# Editing a nanobody against RecX

The binder covered a small, largely helical surface of the regulatory protein RecX from Veillonellaceae, where leucines and phenylalanines lay beside polar and charged side chains. The binder was a nanobody, a single antibody domain with three variable loops, CDR1 to CDR3. All structures and binding outcomes here were computed, and none was measured in an experiment.

Target sequence: MDYREAYEKALQLLNVRFLSEGELKAKLRRRGVDDDVLKDVVAALEGEHFLDDQRLARDVYRYYARKGQYGHLYIVNRLRRRCLPVPEDVERPDEYALAGNLVKRKFSYRADEARKAARFLQYRGFSPSVIRDVLEDFTVH

Starting nanobody: EVQLVESGGGVVQPGGSLRLSCVASRITSSSNIMAWYRQTPGNQRDWLATINNGGDTMYADSVKGRFTVSRDNAKNTVYLQMNSLRPEDTALYYCRDQTTFYWGQGTLVTVSS

Predicted starting complex, target first:
Amino acid sequence: MDYREAYEKALQLLNVRFLSEGELKAKLRRRGVDDDVLKDVVAALEGEHFLDDQRLARDVYRYYARKGQYGHLYIVNRLRRRCLPVPEDVERPDEYALAGNLVKRKFSYRADEARKAARFLQYRGFSPSVIRDVLEDFTVH
Amino acid sequence: EVQLVESGGGVVQPGGSLRLSCVASRITSSSNIMAWYRQTPGNQRDWLATINNGGDTMYADSVKGRFTVSRDNAKNTVYLQMNSLRPEDTALYYCRDQTTFYWGQGTLVTVSS
Repeated sequence: MDYREAYEKALQLLNVRFLSEGELKAKLRRRGVDDDVLKDVVAALEGEHFLDDQRLARDVYRYYARKGQYGHLYIVNRLRRRCLPVPEDVERPDEYALAGNLVKRKFSYRADEARKAARFLQYRGFSPSVIRDVLEDFTVH
Repeated sequence: EVQLVESGGGVVQPGGSLRLSCVASRITSSSNIMAWYRQTPGNQRDWLATINNGGDTMYADSVKGRFTVSRDNAKNTVYLQMNSLRPEDTALYYCRDQTTFYWGQGTLVTVSS
């Protein structure tokens, strides 16, 4: 696949969903695009602002953070699966406040539900210390 | 072969709002990624925002939170909603897809007190 064909295919892919550089390269490599052609296609798309990993990473982070259901670790895992960096210039979720609200709305304060609540928060990527503190606030009674 | 015509510019005071339109003369299949740019005299065109056919958007840091790009595929139109306008947003505004080799005439936005 030559440069022009690879570039057109890249635009078709980006037209469905914006991708990281890593995601785009993987898709084009599967279609038989050589690394020297990939380098040139990526450089052109970055210059045209159709690829920008730092900007995409910030948008993805903010998207999950605004949902009010996820801790930082969940979002980092989502970024890594998409070959995206962890942005440093984003507002992180207030994990203690979010985790407390989620537990309050979804679980009773009974001791037999503490393990379910801990597992629920863990799957949403809240830190172990936040989980411990939230459950201590409710498990006393 | 696609022609893109910008409109909706005008004069507004700081803090005001405008909505720009970009109308395509015909639909192209594989290159529906559309972008907004602006230019002041003597300077290069600055990229502002991009939207793809799936509705994903990207914004330059200088306009994020103030500008919103959207599209109406039934009308072959892309919009730029500009809120909280500042004097430094005064420019000639252009839309483009990646297949267009020409810049249109643009639409002028003037933000002045």

Residues are numbered sequentially along each chain, not by an antibody scheme. At the start, the nanobody's CDR1 and CDR2 lay against the target's Leu14, Asn15, Phe18 and Phe50, while CDR3 reached Leu11. The binder's framework residues Asp61 and Lys64 formed salt bridges with the target's Arg58 and Asp59. Every edit was made in the binder, and each trial was compared with the working design, the best one up to that point.

## Trial 1: aspartate 56 to tyrosine

Asp56, in CDR2, rested on the target's Phe18 and hydrogen-bonded to its backbone. With tyrosine there, predicted binding was greatly reduced. No reliable pose emerged, but the result suggested that an aromatic ring could not stand in for this small, charged side chain.

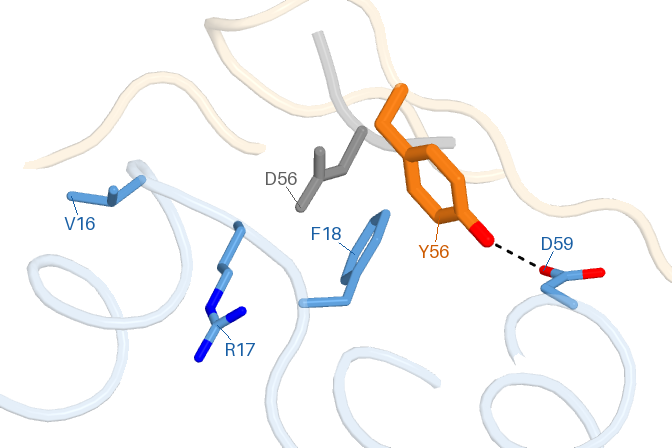
Aspartate 56 to tyrosine near the target's Arg17 and Phe18, with the old side chain gray, the new one orange and target residues blue. Only one of the repeated predictions is pictured each time, with dashes for its possible hydrogen bonds; some don't hold up in repeat predictions, and the text doesn't count them.

## Trial 2: serine 31 to isoleucine, glycine 54 to glutamine, methionine 58 to arginine

Ser31, in CDR1, had no lasting contact. In CDR2, Gly54 shared a backbone hydrogen bond with the target's Asn15, and Met58 lay against the target's Phe18, Phe50 and Arg55. The calculation strongly disfavored the combination and could not place it with confidence. An arginine beside the target's Arg55 may have been repelled, but no edit could be blamed individually.

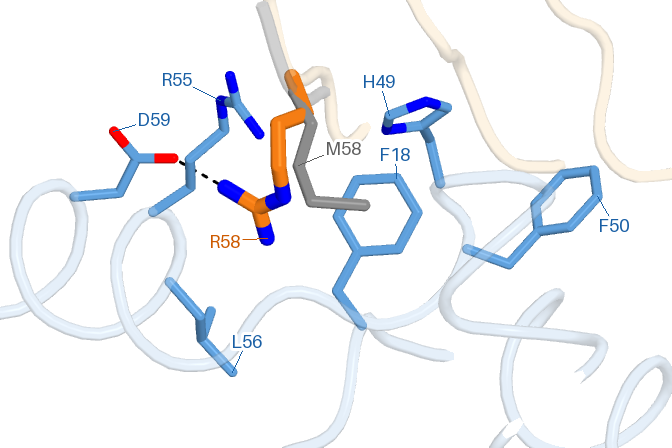
Methionine 58 to arginine, with the target's Phe18, Phe50 and Arg55.

## Trial 3: threonine 50 to leucine

The binder's Thr50, in CDR2, touched the target's Phe18 and Phe50. The predicted effect of leucine was positive, and this became the working design. Leu50 kept both contacts and added the target's His49, while the binder's Gln98 gained a hydrogen bond to the backbone of the target's Glu48. A longer, nonpolar side chain probably suited the aromatic rings better than a hydroxyl did.

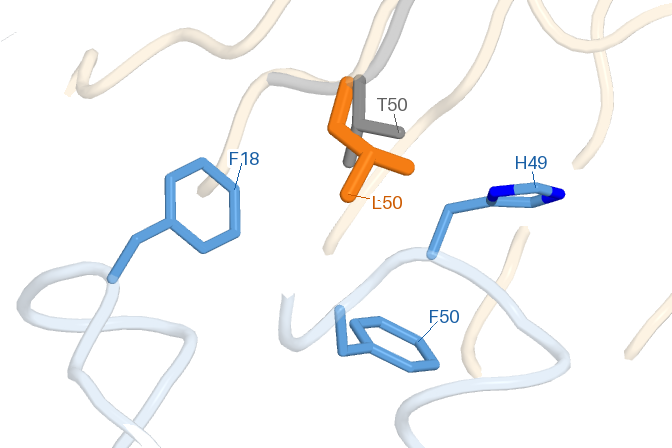
Threonine 50 to leucine among the target's Phe18, His49 and Phe50.

## Trial 4: isoleucine 33 to tyrosine

Ile33, in CDR1, sat against the target's Leu14, Asn15 and Phe50. The tyrosine variant was expected to be a much weaker binder, and its pose was uncertain. One possibility was that its hydroxyl found no partner on this largely hydrophobic patch.

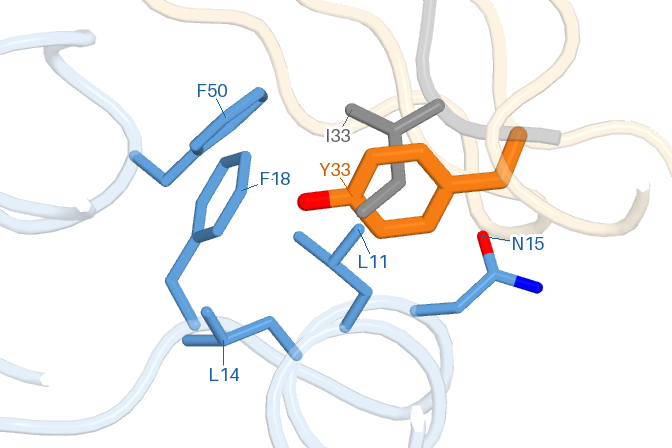
Isoleucine 33 to tyrosine, with the target's Leu14, Asn15 and Phe50.

## Trial 5: isoleucine 51 to phenylalanine

Ile51, in CDR2, only grazed the target's Phe18. Phenylalanine reduced predicted binding. The ring made no closer contact, and although a few interactions appeared elsewhere, the binder's Tyr59 and Gln98 lost hydrogen bonds to the target's Arg55 and Glu48. The extra bulk may have acted indirectly by shifting the loop.

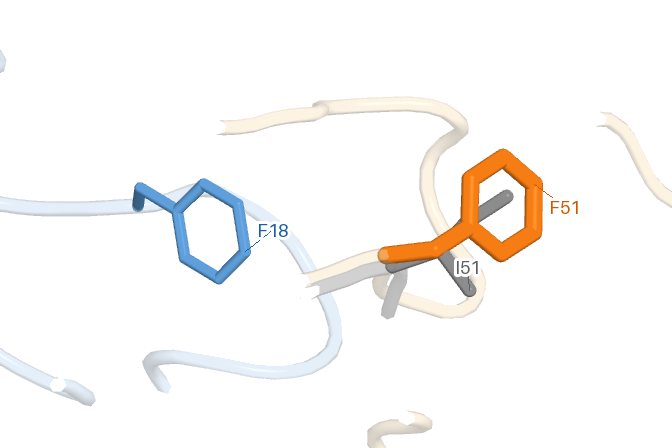
Isoleucine 51 to phenylalanine near the target's Phe18.

## Trial 6: asparagine 52 to serine

Asn52, in CDR2, hydrogen-bonded to the backbone of the target's Leu14 and Asn15 and leaned on Asn15 and Phe18. The predicted effect was strongly negative. Serine held on to Asn15 but lost Leu14 and Phe18, and the binder's Asn53 lost a backbone bond to Asn15. Serine's short hydroxyl apparently could not do the work of the amide.

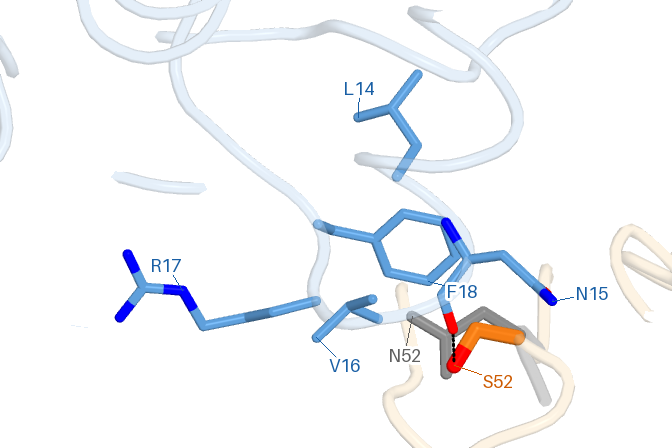
Asparagine 52 to serine beside the target's Leu14, Asn15 and Phe18.

## Trial 7: tyrosine 59 to arginine, threonine 99 to serine, phenylalanine 101 to tyrosine

The binder's Tyr59, in CDR2, bonded through its backbone to the target's Arg55. In CDR3, Thr99 brushed the target's Leu11, and Phe101 brushed Tyr7 and Glu48. Predicted binding was essentially unchanged, so the edits were not kept. Arg59 retained the backbone bond, Ser99 stayed marginal and Tyr101 drifted out of contact. These side chains probably contributed little.

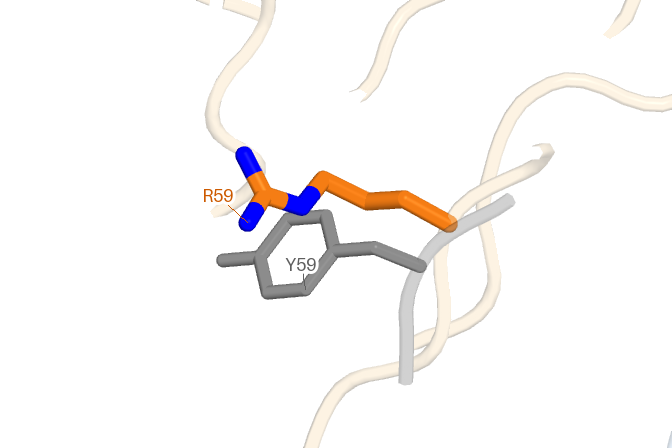
Tyrosine 59 to arginine, with no target residue close enough to be drawn.

## Trial 8: asparagine 32 to leucine, asparagine 52 to glutamate, phenylalanine 101 to tyrosine

Asn32, in CDR1, lightly touched the target's Asn15, Asn52 bonded to the backbone of Leu14 and Asn15, and Phe101 skimmed Tyr7 and Glu48. Predicted binding was sharply reduced, leaving no trustworthy pose. Glu52 was a plausible cause, since a carboxylate cannot donate hydrogen bonds to backbone carbonyls, but the trial did not isolate it.

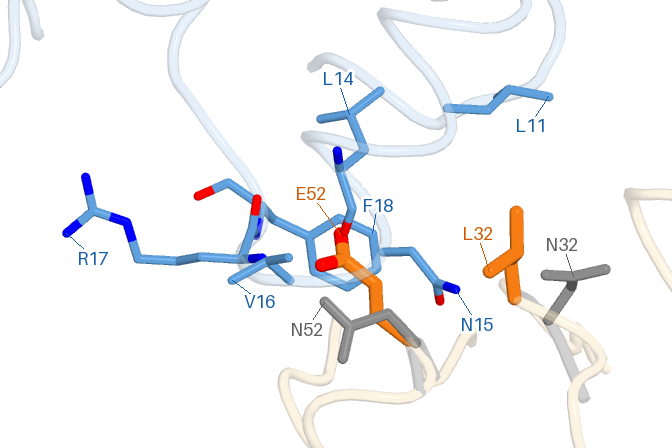
Asparagine 52 to glutamate and asparagine 32 to leucine, laid onto the earlier design's pose near the target's Leu14, Asn15 and Phe18.

## Trial 9: aspartate 56 to phenylalanine

Asp56 still touched the target's Phe18 and bonded to its backbone. Phenylalanine was heavily disfavored by the calculation, which found no dependable pose. Tyrosine's hydroxyl was therefore unlikely to explain trial 1, and losing the aspartate may have been the common problem.

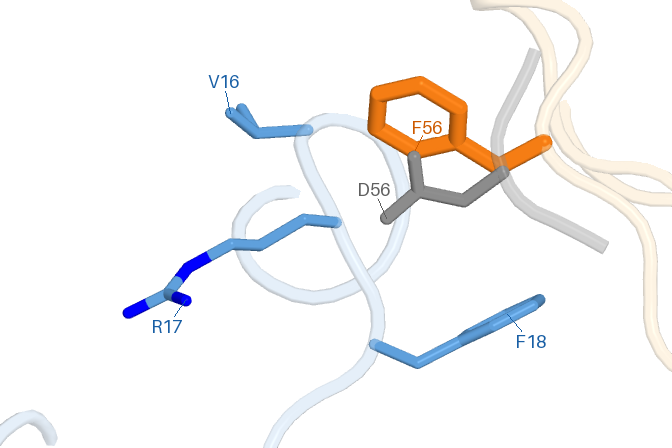
Aspartate 56 to phenylalanine near the target's Val16, Arg17 and Phe18.

## Trial 10: methionine 58 to isoleucine

In the working design, the binder's Met58 rested only on the target's Phe18. Isoleucine improved predicted binding and was carried forward with Leu50. It kept that contact, while the binder's Asn53, Gly54 and Tyr59 each lost a backbone hydrogen bond. The contacts did not explain the gain, though a less flexible side chain may have helped.

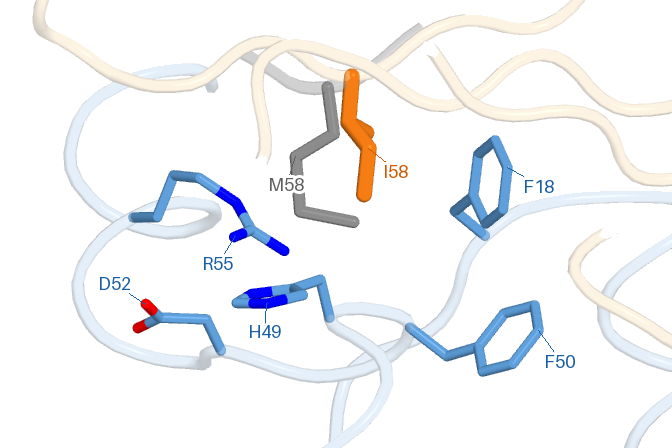
Methionine 58 to isoleucine, with the target's Phe18, Phe50 and Arg55.

## Trial 11: isoleucine 33 to leucine

Ile33 still lay against the target's Leu14, Asn15 and Phe50. Its isomer had a large negative predicted effect. Leu33 reached Leu11 and Phe18 and gained a backbone bond to Asn15, but left Leu14. The binder's Asn52 and Asp56 lost hydrogen bonds to the target's Asn15 and Phe18. Despite its wider reach, leucine's shape may have unsettled the neighboring CDR2.

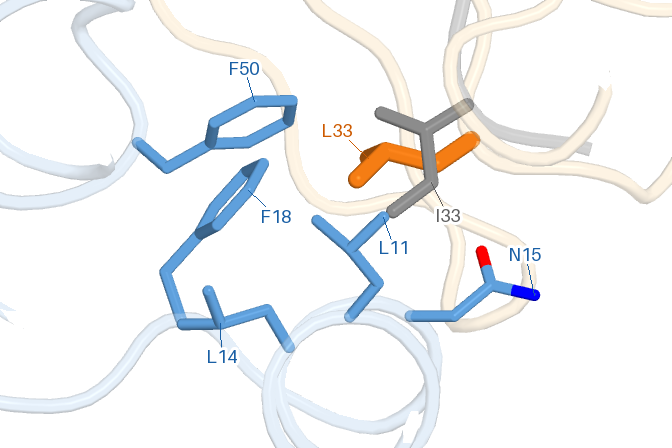
Isoleucine 33 to leucine among the target's Leu11, Leu14, Asn15, Phe18 and Phe50.

## Trial 12: threonine 57 to isoleucine

Thr57, in CDR2, had only glancing contact with the target's Phe18. The edit left predicted binding about the same and was dropped. A few contacts appeared elsewhere, but Ile57 remained peripheral, probably too distant for its hydrophobicity to matter.

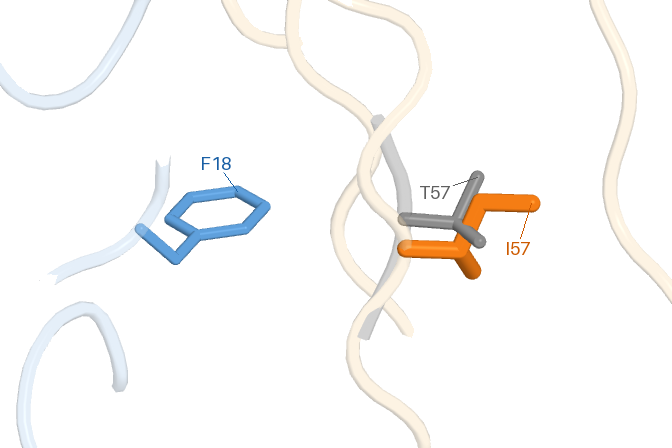
Threonine 57 to isoleucine near the target's Phe18.

## Trial 13: asparagine 32 to valine, isoleucine 33 to phenylalanine, glycine 54 to proline

Asn32 and Gly54 just reached the target's Asn15, and Ile33 touched Leu14, Asn15 and Phe50. The variant was expected to be a stronger binder, and all three edits entered the working design. Val32 settled against Asn15, Pro54 stayed marginal, and Phe33 kept isoleucine's partners while adding Leu11 and Phe18. The binder's Asp56 lost its hydrogen bond. The ring plausibly filled the hydrophobic patch, although this trial alone could not assign credit.

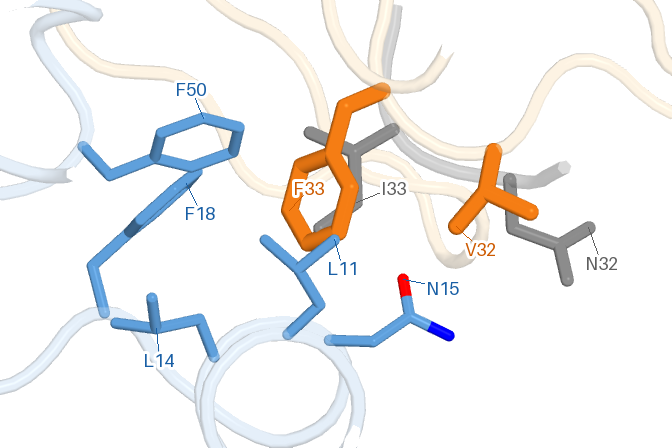
Isoleucine 33 to phenylalanine and asparagine 32 to valine, with the target's Leu11, Leu14, Asn15, Phe18 and Phe50.

## Trial 14: aspartate 56 to proline

Asp56 now simply lay against the target's Phe18. With proline, predicted binding was much reduced and the pose could not be settled. Proline removed the charge and constrained the backbone, and either might have mattered.

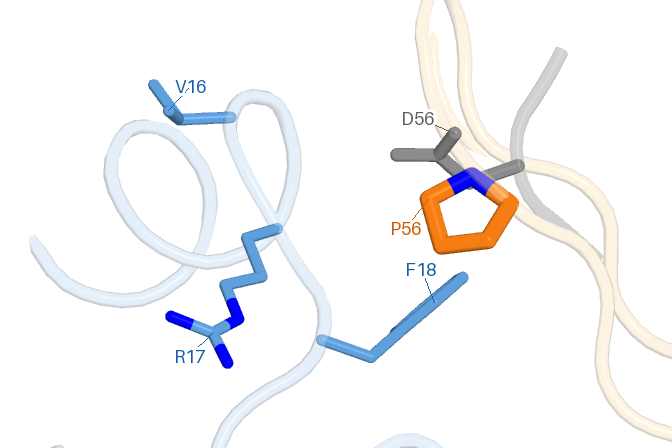
Aspartate 56 to proline, laid onto the earlier design's pose near the target's Arg17 and Phe18.

## Trial 15: phenylalanine 33 to isoleucine

Phe33 spanned the target's Leu11, Leu14, Asn15, Phe18 and Phe50. Restoring isoleucine was strongly disfavored by the calculation. Ile33 lost Leu11 and Phe18, and the binder's Asn52 lost its bond to Asn15. This isolated the ring's value alongside Val32 and Pro54, which likely came from its broader coverage of the patch.

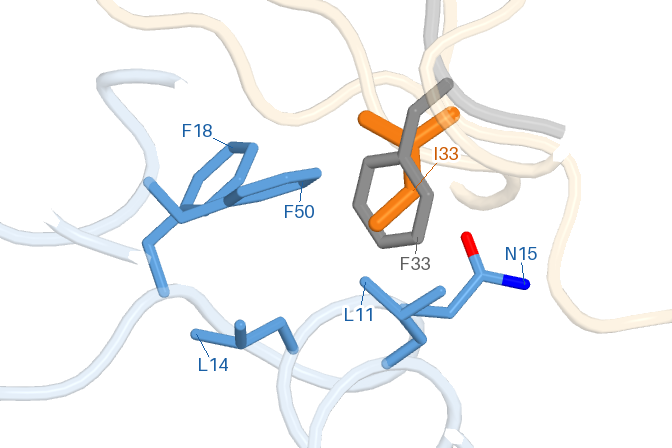
Phenylalanine 33 to isoleucine, with the target's Leu11, Leu14, Asn15, Phe18 and Phe50.

## Trial 16: aspartate 56 to alanine

Asp56 again had the target's Phe18 as its only partner. The alanine variant was expected to bind far more weakly. Ala56 still touched Phe18, so the contacts did not account for the loss. Bulk could not explain every result at this position, and the carboxylate may have mattered for its charge or for shaping CDR2.

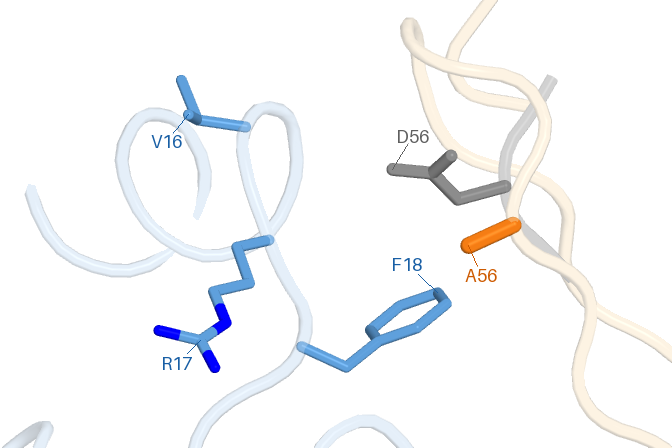
Aspartate 56 to alanine near the target's Val16, Arg17 and Phe18.

## What the target wants

The best design came from trial 13 and carried Val32, Phe33, Leu50, Pro54 and Ile58. Its interface was modelled with confidence, and its predicted binding was greatly improved over the start.

Final nanobody: EVQLVESGGGVVQPGGSLRLSCVASRITSSSVFMAWYRQTPGNQRDWLALINNPGDTIYADSVKGRFTVSRDNAKNTVYLQMNSLRPEDTALYYCRDQTTFYWGQGTLVTVSS

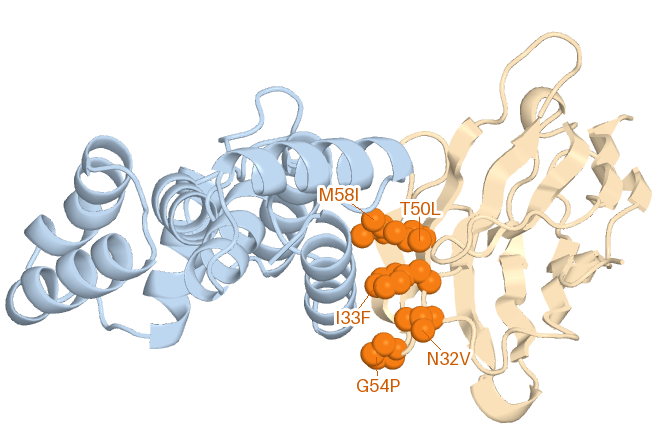
The final complex, with the target pale blue, the binder pale orange and side chains that differ from the start as orange spheres.

The predictions favored nonpolar side chains around the target's Phe18 and Phe50: phenylalanine at binder position 33, which also covered Leu11 and Leu14, leucine at 50 and isoleucine at 58. Val32 and Pro54 were never tested separately.

They also favored keeping the binder's Asn52, whose amide bonded to the backbone of the target's Leu14 and Asn15, and Asp56, for which no tested replacement was tolerated. Around this core, the binder's Trp47 lay against the target's His49 and Arg55, and its Asp61, Lys64 and Arg96 paired with the target's Arg58, Asp59 and Glu48, although none of these was edited.

The calculation argued against tyrosine or leucine at binder position 33, a return to isoleucine there, phenylalanine at 51, serine at 52, and aromatic residues, proline or alanine at 56. The edits tried at 57, 59, 99 and 101 offered no predicted gain.